Side-chain changes in a minibinder against a gammaproteobacterial aminopeptidase

A lysine flanked by a tyrosine and a histidine marks the middle of the binding site on this target, an aminopeptidase from Gammaproteobacteria. The binder is a helical protein of 94 residues. Every structure and outcome below comes from computational prediction, and none has been measured in an assay.

Target sequence: MGVSQPAKFGEDWSDERVRGYLDRQPPAGDNADFHVLYTAYKHMRADDFARFLGYFLEAGRDIEARNADGQRLRDVIASHPQSAAFVQLLDDTAA

Starting binder sequence: QEEEELSEEEKEYIQKKIELYRKFERLEDKFVEIFFKMPNGSEEAEELHYLASQIYLEFAEIYDEDIPYEVLKAKIEEVEAEFNELIRLLEELA

A model of the two together, with the target as the first chain:
Amino acid sequence: MGVSQPAKFGEDWSDERVRGYLDRQPPAGDNADFHVLYTAYKHMRADDFARFLGYFLEAGRDIEARNADGQRLRDVIASHPQSAAFVQLLDDTAA
Amino acid sequence: QEEEELSEEEKEYIQKKIELYRKFERLEDKFVEIFFKMPNGSEEAEELHYLASQIYLEFAEIYDEDIPYEVLKAKIEEVEAEFNELIRLLEELA
């Protein structure tokens, strides 16, 4: 672990970096909770995303948030072959 | 909400910033569609994914700067060029 250095490829993200995604603000008009979920999904490995979801729920955010098309993140990514771990995390968290 | 006494110039600045954000967002969406639709990952693809996250952080820092629109646009265009290179490389792997 590179405590005194920035994370490199292959390293787990710091808690600070993961928590920082909660503060990613959307442009006006977007659902903030959906935006934060999607932004985390786009950038994180599944292990980091799992920690993110914990912080997301701690902050009282809505895992069922929907985009302008009425889709939850789970709906958006359901067809992506490499997203199975993310789908499982979302399903386990929503249960 | 930053609505008090917004000039026409301030409204235009805000709208143009939103367009810059949406343009970068479309690049990211293109990248993730390719990446997550690949049948399986590779170390090369995972490295590109990591680099995409780093470019996003650069974009986010620049986007939040309180600077004139033309300076902001020029900085973001450089970030877009970096991101487009990642897309090109990912397309070669896919």

That lysine is the target's K42, and it forms salt bridges with E28 and D29 on the binder's first helix. At one end of this helix, the binder's I18, Y21 and R22 lie against target P27; at the other, F36 sits among target Y41, H80, Q82 and F86. The second helix runs past the target's F9, W13, H43, R17 and R24. Each variant is built on the best design so far and compared with it.

1. The model suggests that E25D/Q54E/Y56W/L57Y hinders recognition of the target. The binder's D25 and E54 make salt bridges with target K42 and R17, respectively. However, W56 lacks the old tyrosine's contact with target Y21, and the binder's S53 loses its hydrogen bond to R17. Crowding by the larger neighbouring rings at 56 and 57 may outweigh the new charge pairs.

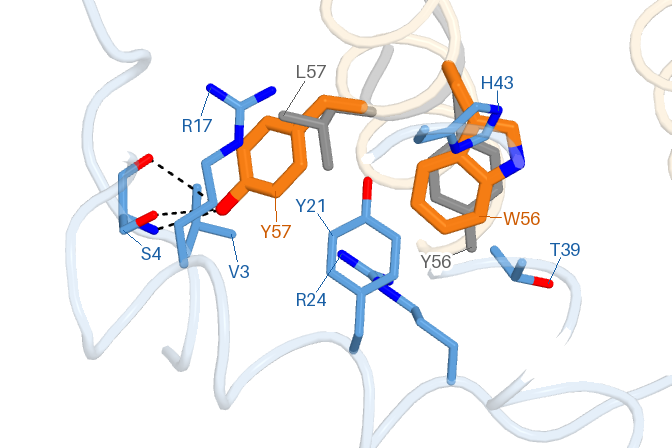
Changes Y56W/L57Y near target R17, Y21, R24, T39 and H43, with old side chains in gray, new ones in orange and target residues in blue. Here and below, any dashes link polar atoms that lie close in one sampled model; only those that persist from model to model count as bonds in the text.

2. I18V/E28R/D29S/E43D: a far worse binder by prediction. The model cannot place it reliably, so only the old contacts can be read. Both acids that paired with target K42 are gone, and one is replaced by a like charge. This is a plausible cause, although the side chains that met target P27 and F9 are also shortened.

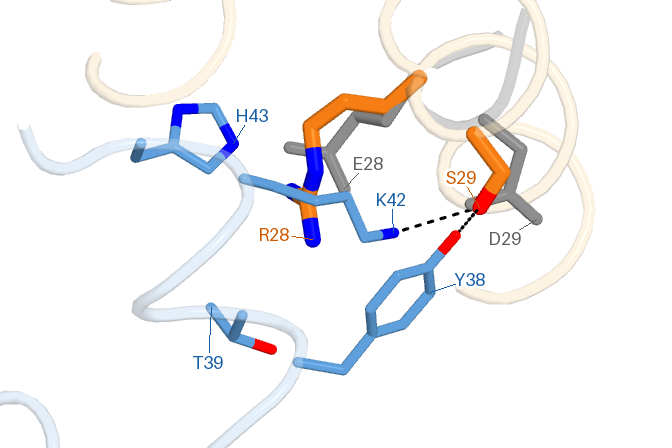
Changes E28R/D29S beside target Y38, T39, K42 and H43.

3. With E28G/F36T/S53E/Q54W, binding drops steeply in the model, and no dependable arrangement of the complex emerges. Glycine removes the binder's links from position 28 to target K42 and H43, while threonine is too small to replace the ring beside Y41 and F86. Both binder side chains that hydrogen bonded to target R17 are replaced as well, so no single cause stands out.

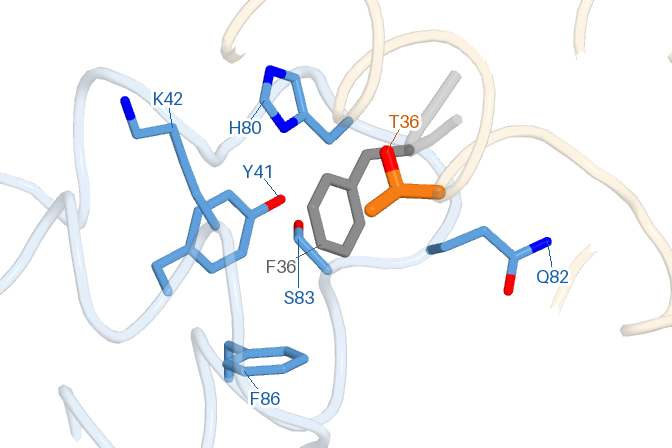
Change F36T among target Y41, H80, Q82 and F86.

4. With Y21V/F36T/H49S/Y50E, the binder likely ranks far below the best design so far. Its placement is again uncertain. The rings removed from the binder had met the target at P27 and H35, around F86, at H43, and at K8 and F9. Giving up so much contact surface at once probably leaves too little to hold the helices in place.

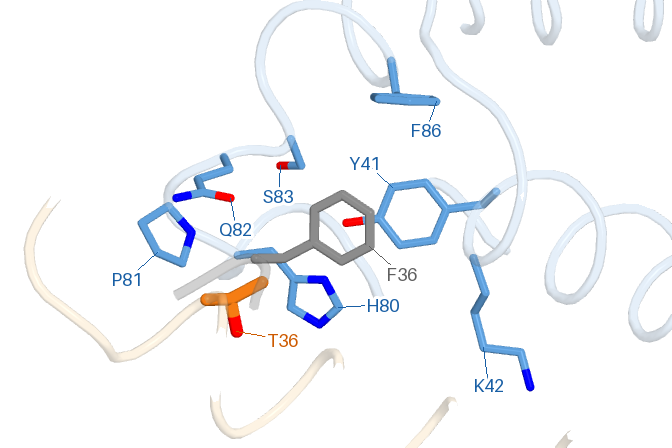
Change F36T with target Y41, H80, P81, Q82 and F86.

5. Relative to the best design so far, D29K/E46P seems to disfavor the predicted complex. The binder's D29 had bonded to target Y38 and K42, and E46 had rested against F9; neither replacement keeps a lasting contact. The binder's I18 and R22 also come away from target P27. A positive charge facing K42 and a proline, which tends to distort helices, could each unsettle the fit.

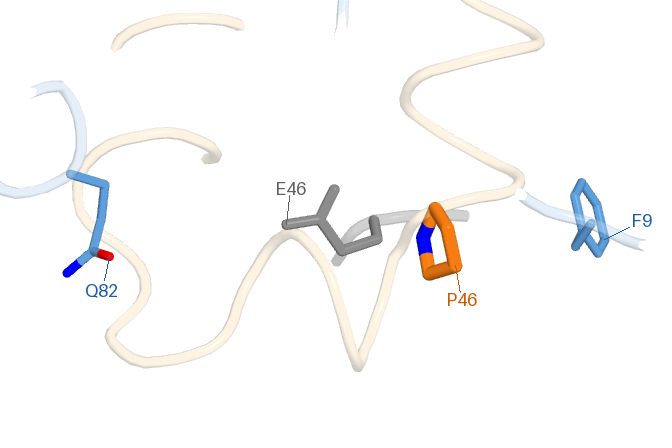
Change E46P near target F9 and Q82.

6. Swapped into the best design so far, Y50A does not appreciably alter predicted binding. Alanine still meets target F9 but no longer reaches K8. Nearby, the binder's E43 leaves F9, and S53 exchanges its hydrogen bond to target R17 for one to the backbone of H43. The large ring at position 50 appears dispensable here, and the starting design is retained.

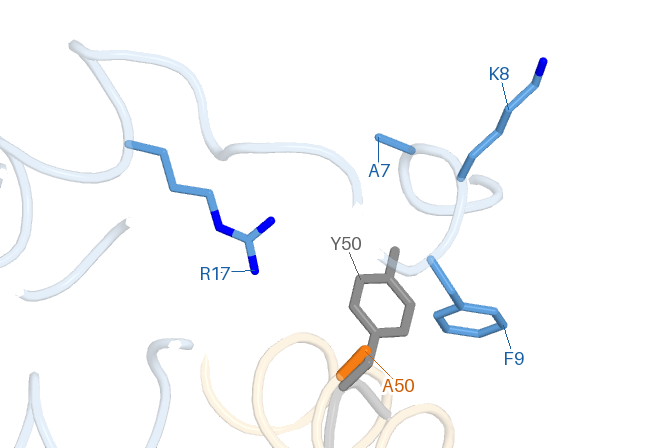
Change Y50A beside target A7, K8, F9 and R17.

7. The model suggests that Y21L/H49S severely hinders recognition of the target. Leucine stays against target P27 but loses the tyrosine's ring contact and hydrogen bond with H35. Serine, shorter than histidine, holds neither target H43 nor the backbone of K42. New links from binder E25 to target H35 and binder D64 to target R24 apparently cannot compensate, though which change costs more is unresolved.

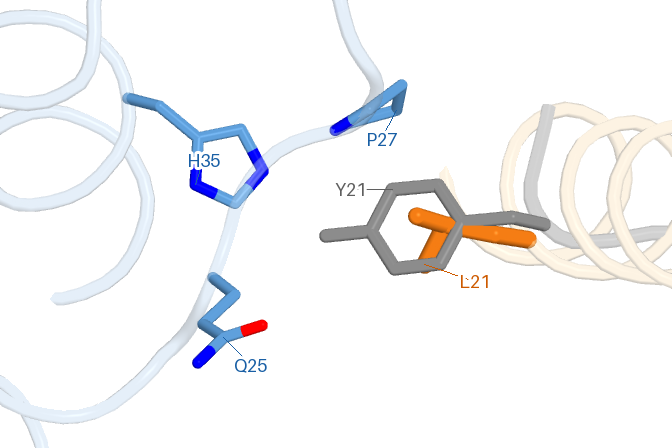
Change Y21L near target Q25, P27 and H35.

8. I18V/E28K/K37I/Y50F: a much worse binder in the model, with no trustworthy position on the target. Lysine at binder position 28 turns the attraction to target K42 into a likely repulsion. Since even alanine is tolerated at 50, phenylalanine is an unlikely cause, but the changes facing target P27, H80 and P81 may contribute.

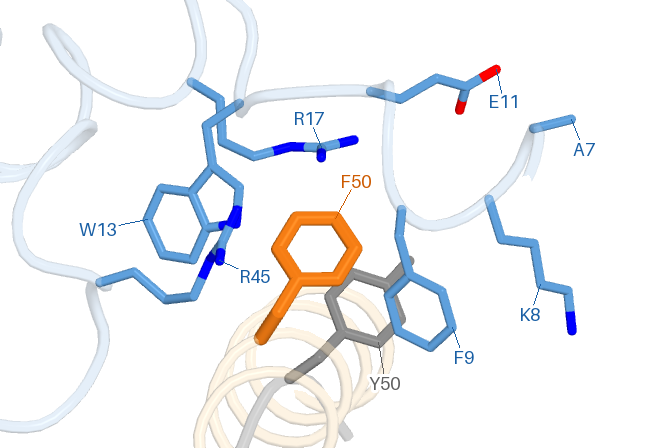
Change Y50F near target A7, K8, F9 and W13.

9. With A60V, binding rises according to the model, and the change is carried forward. Like the alanine, the valine only grazes target R24. Elsewhere, binder D29 settles against target Y38, and binder F35 loses a backbone hydrogen bond to Q82. A little more nonpolar bulk beside the arginine may help, but the contacts do not clearly explain the gain.

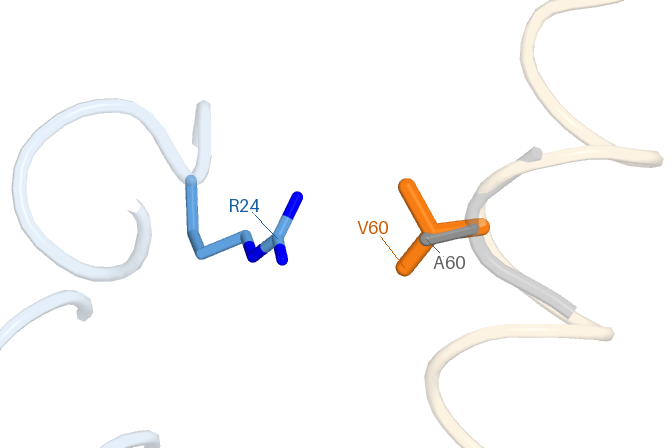
Change A60V beside target R24.

10. With F36Y, the binder likely ranks below the best design so far in predicted binding. The tyrosine keeps most of the phenylalanine's neighbours and adds a hydrogen bond to the backbone of target Y41. Contact with target S83 disappears, however, and the binder's K37 leaves H80. In this setting, the new bond may not repay the cost of accommodating a hydroxyl group.

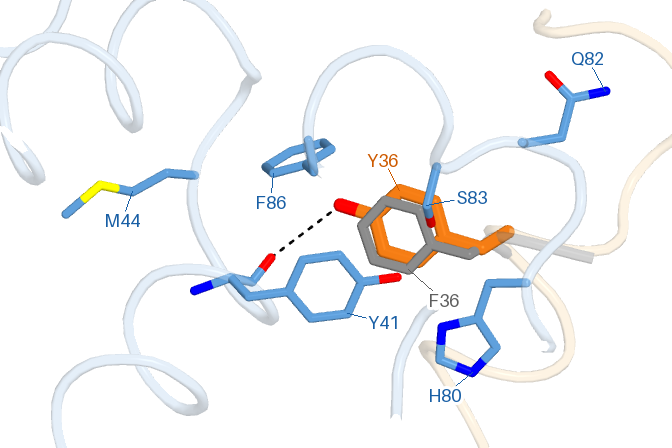
Change F36Y among target Y41, M44, H80, Q82, S83 and F86.

11. Relative to the best design so far, L57A/V79I seems to favor complex formation in the model, and both changes are kept. The binder's L57 had only brushed target R17 and R24, and neither new residue holds a contact with the target. Binder Y56 gains a hydrogen bond to R24 and Y50 reaches target A7, while E28 lies less closely against K42. Removing the leucine may let the second helix settle, or I79 may act through the binder's own fold.

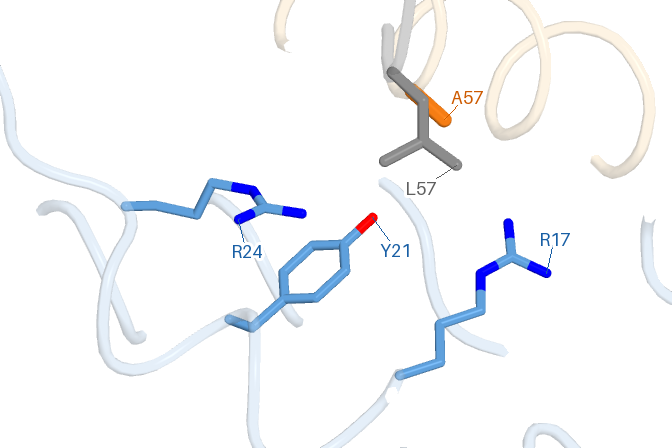
Change L57A near target R17, Y21 and R24.

12. Swapped into the best design so far, F36W/S53Q/Q54Y/V60Q greatly impairs predicted binding. Tryptophan keeps most of the contacts at position 36, and Q53 forms hydrogen bonds with target A7, W13 and R17. Yet Q53 gives up target H43, Y54 lacks the old bond to R17, and binder Y56 loses its links to target Y21 and R24. The larger side chains may displace the second helix, so that added hydrogen bonds bring no net benefit.

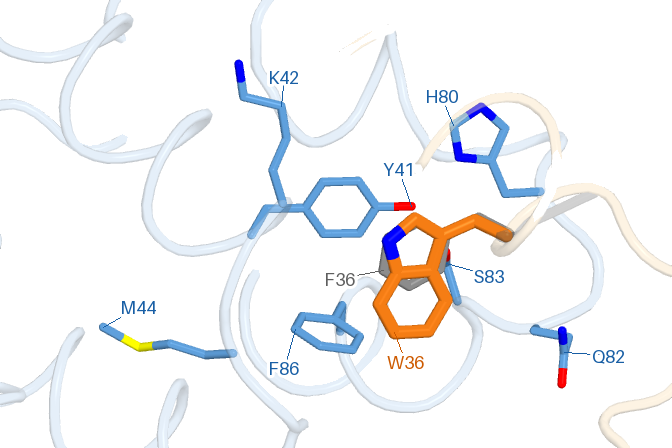
Change F36W among target Y41, M44, H80, Q82 and F86.

13. The model suggests that Y21R/E47D/S53M/V60N has little effect on recognition of the target. The binder shifts, and its R21 lies beside the like-charged target R24, away from P27 and H35. Binder E43, E46 and D47 no longer hold target F9. In exchange, M53 meets target W13, M44 and R45, while binder N60 and E25 bond to R24. Gains and losses appear to cancel, and the variant is not kept.

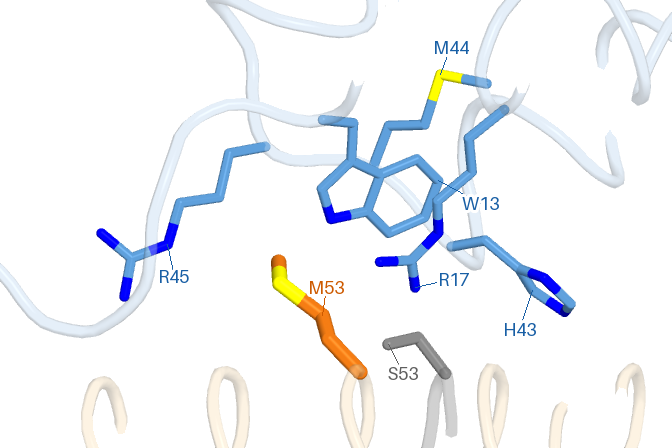
Change S53M near target W13, R17, H43, M44 and R45.

14. E2P: essentially no change in predicted binding. The position lies in the loop at the binder's N-terminus, where neither residue engages the target. Binder Y50 loses its contact with target A7 at no evident cost, and the best design so far stands.

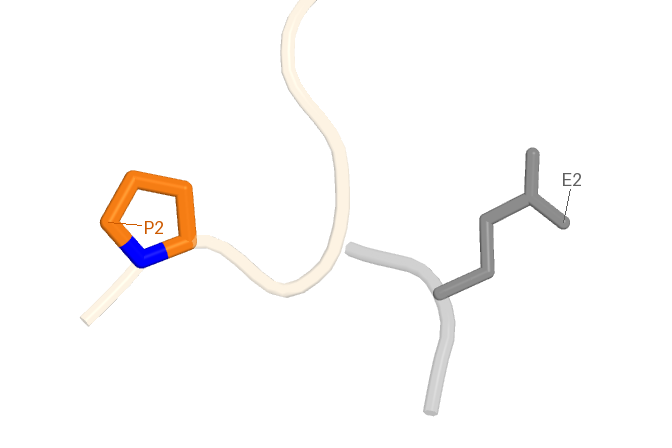
Change E2P, with the old binder laid onto the new pose and no target residue close enough to draw.

15. With F36Y/K37S/S53T/A57E, binding rises in the model, and the whole set is carried forward. Binder E57 forms a salt bridge with target R17 and both touches and hydrogen bonds to target Y21. T53 keeps target W13 and H43 and adds a bond to the H43 backbone. Y36 again bonds to the backbone of target Y41, and as the short S37 draws back from H80, binder E33 hydrogen bonds to that histidine. Because F36Y is unfavorable alone, its companions either outweigh it or make its surroundings more suitable.

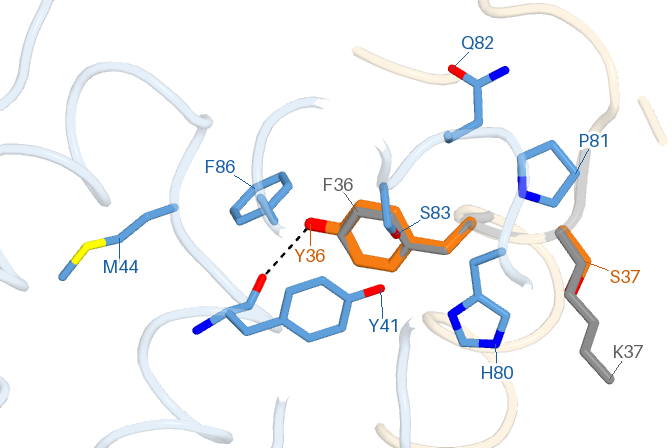
Changes F36Y/K37S near target Y41, H80, P81, Q82 and F86.

16. With Y36I/Y50L/E57R/E61D, the binder likely falls far below the best design so far in predicted binding. Isoleucine retains only target H80 of the tyrosine's partners, and leucine loses target A7, K8 and F9. R57 sets a positive charge beside target R17, where glutamate had paired with it, and binder T53 and E33 lose hydrogen bonds too. Position 61 makes no contact, so the missing ring at 36 and the charge reversal at 57 are the likeliest causes.

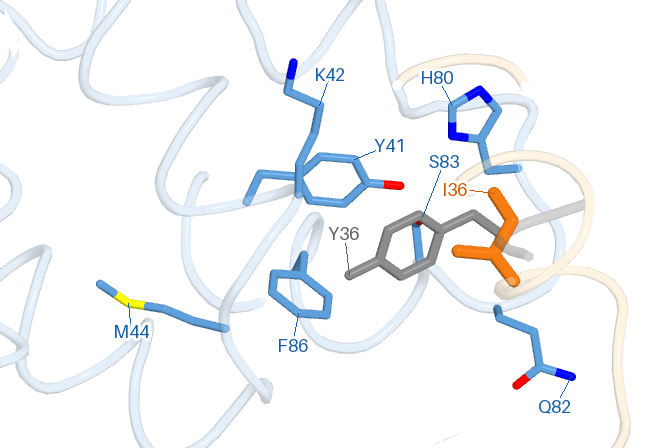
Change Y36I among target Y41, H80, Q82 and F86.

17. Relative to the best design so far, I14L/E80L seems to leave the predicted complex about as favorable. Neither binder position engages the target before or after the change, which is consistent with the lack of effect. The changes are not kept.

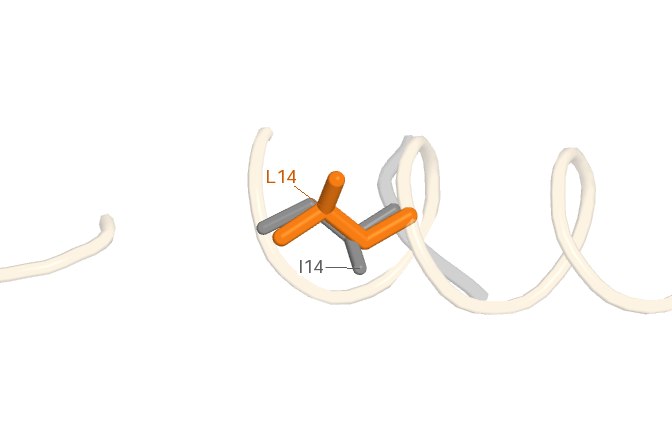
Change I14L, with no target residue close enough to draw.

The best design overall is variant 15, which differs from the start by F36Y/K37S/S53T/L57E/A60V/V79I. Its interface is modelled with confidence, and it is predicted to bind far better than the starting design.

Final binder sequence: QEEEELSEEEKEYIQKKIELYRKFERLEDKFVEIFYSMPNGSEEAEELHYLATQIYEEFVEIYDEDIPYEVLKAKIEEIEAEFNELIRLLEELA

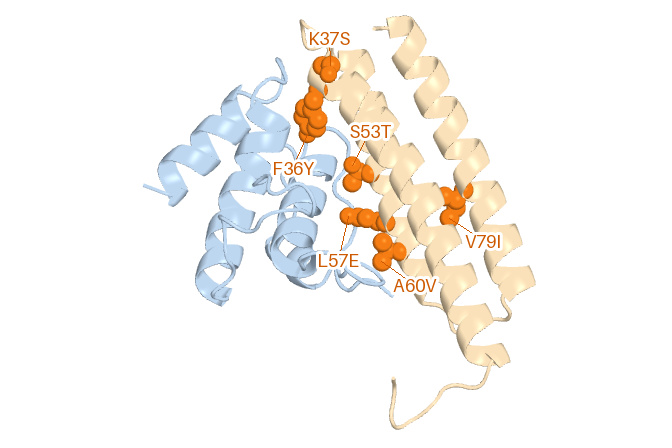
The final complex, with the target in pale blue, the binder in pale orange and side chains that differ from the start as orange spheres.

The predictions favor a binder that offers acids to the target's basic residues: E28 and D29 for K42, and E57 for R17. Every variant that puts a positive charge at one of these binder positions fares worse, although each also carries other changes. Position 36 appears to need an aromatic ring among target Y41, H80, Q82 and F86. Phenylalanine serves, tyrosine is favored only alongside other changes, and threonine, isoleucine and tryptophan occur only in much poorer variants.

Along the second helix, the favored design has a small hydroxyl-bearing residue at 53 against target W13 and H43, a glutamine at 54 bonded to R17, and Y56 and V60 beside R24. Valine at 60 is the only change predicted to help on its own. The binder's Y21 and H49, which meet target H35 and H43, are best not shortened together, though arginine at 21 is tolerated in a shifted pose. Position 50 accepts alanine, and the changes at 2, 14 and 80 make little difference. Overall, the predictions argue against adding bulk at several second-helix positions at once, stripping rings from across the interface, and assuming that an extra hydrogen bond or salt bridge must improve the design.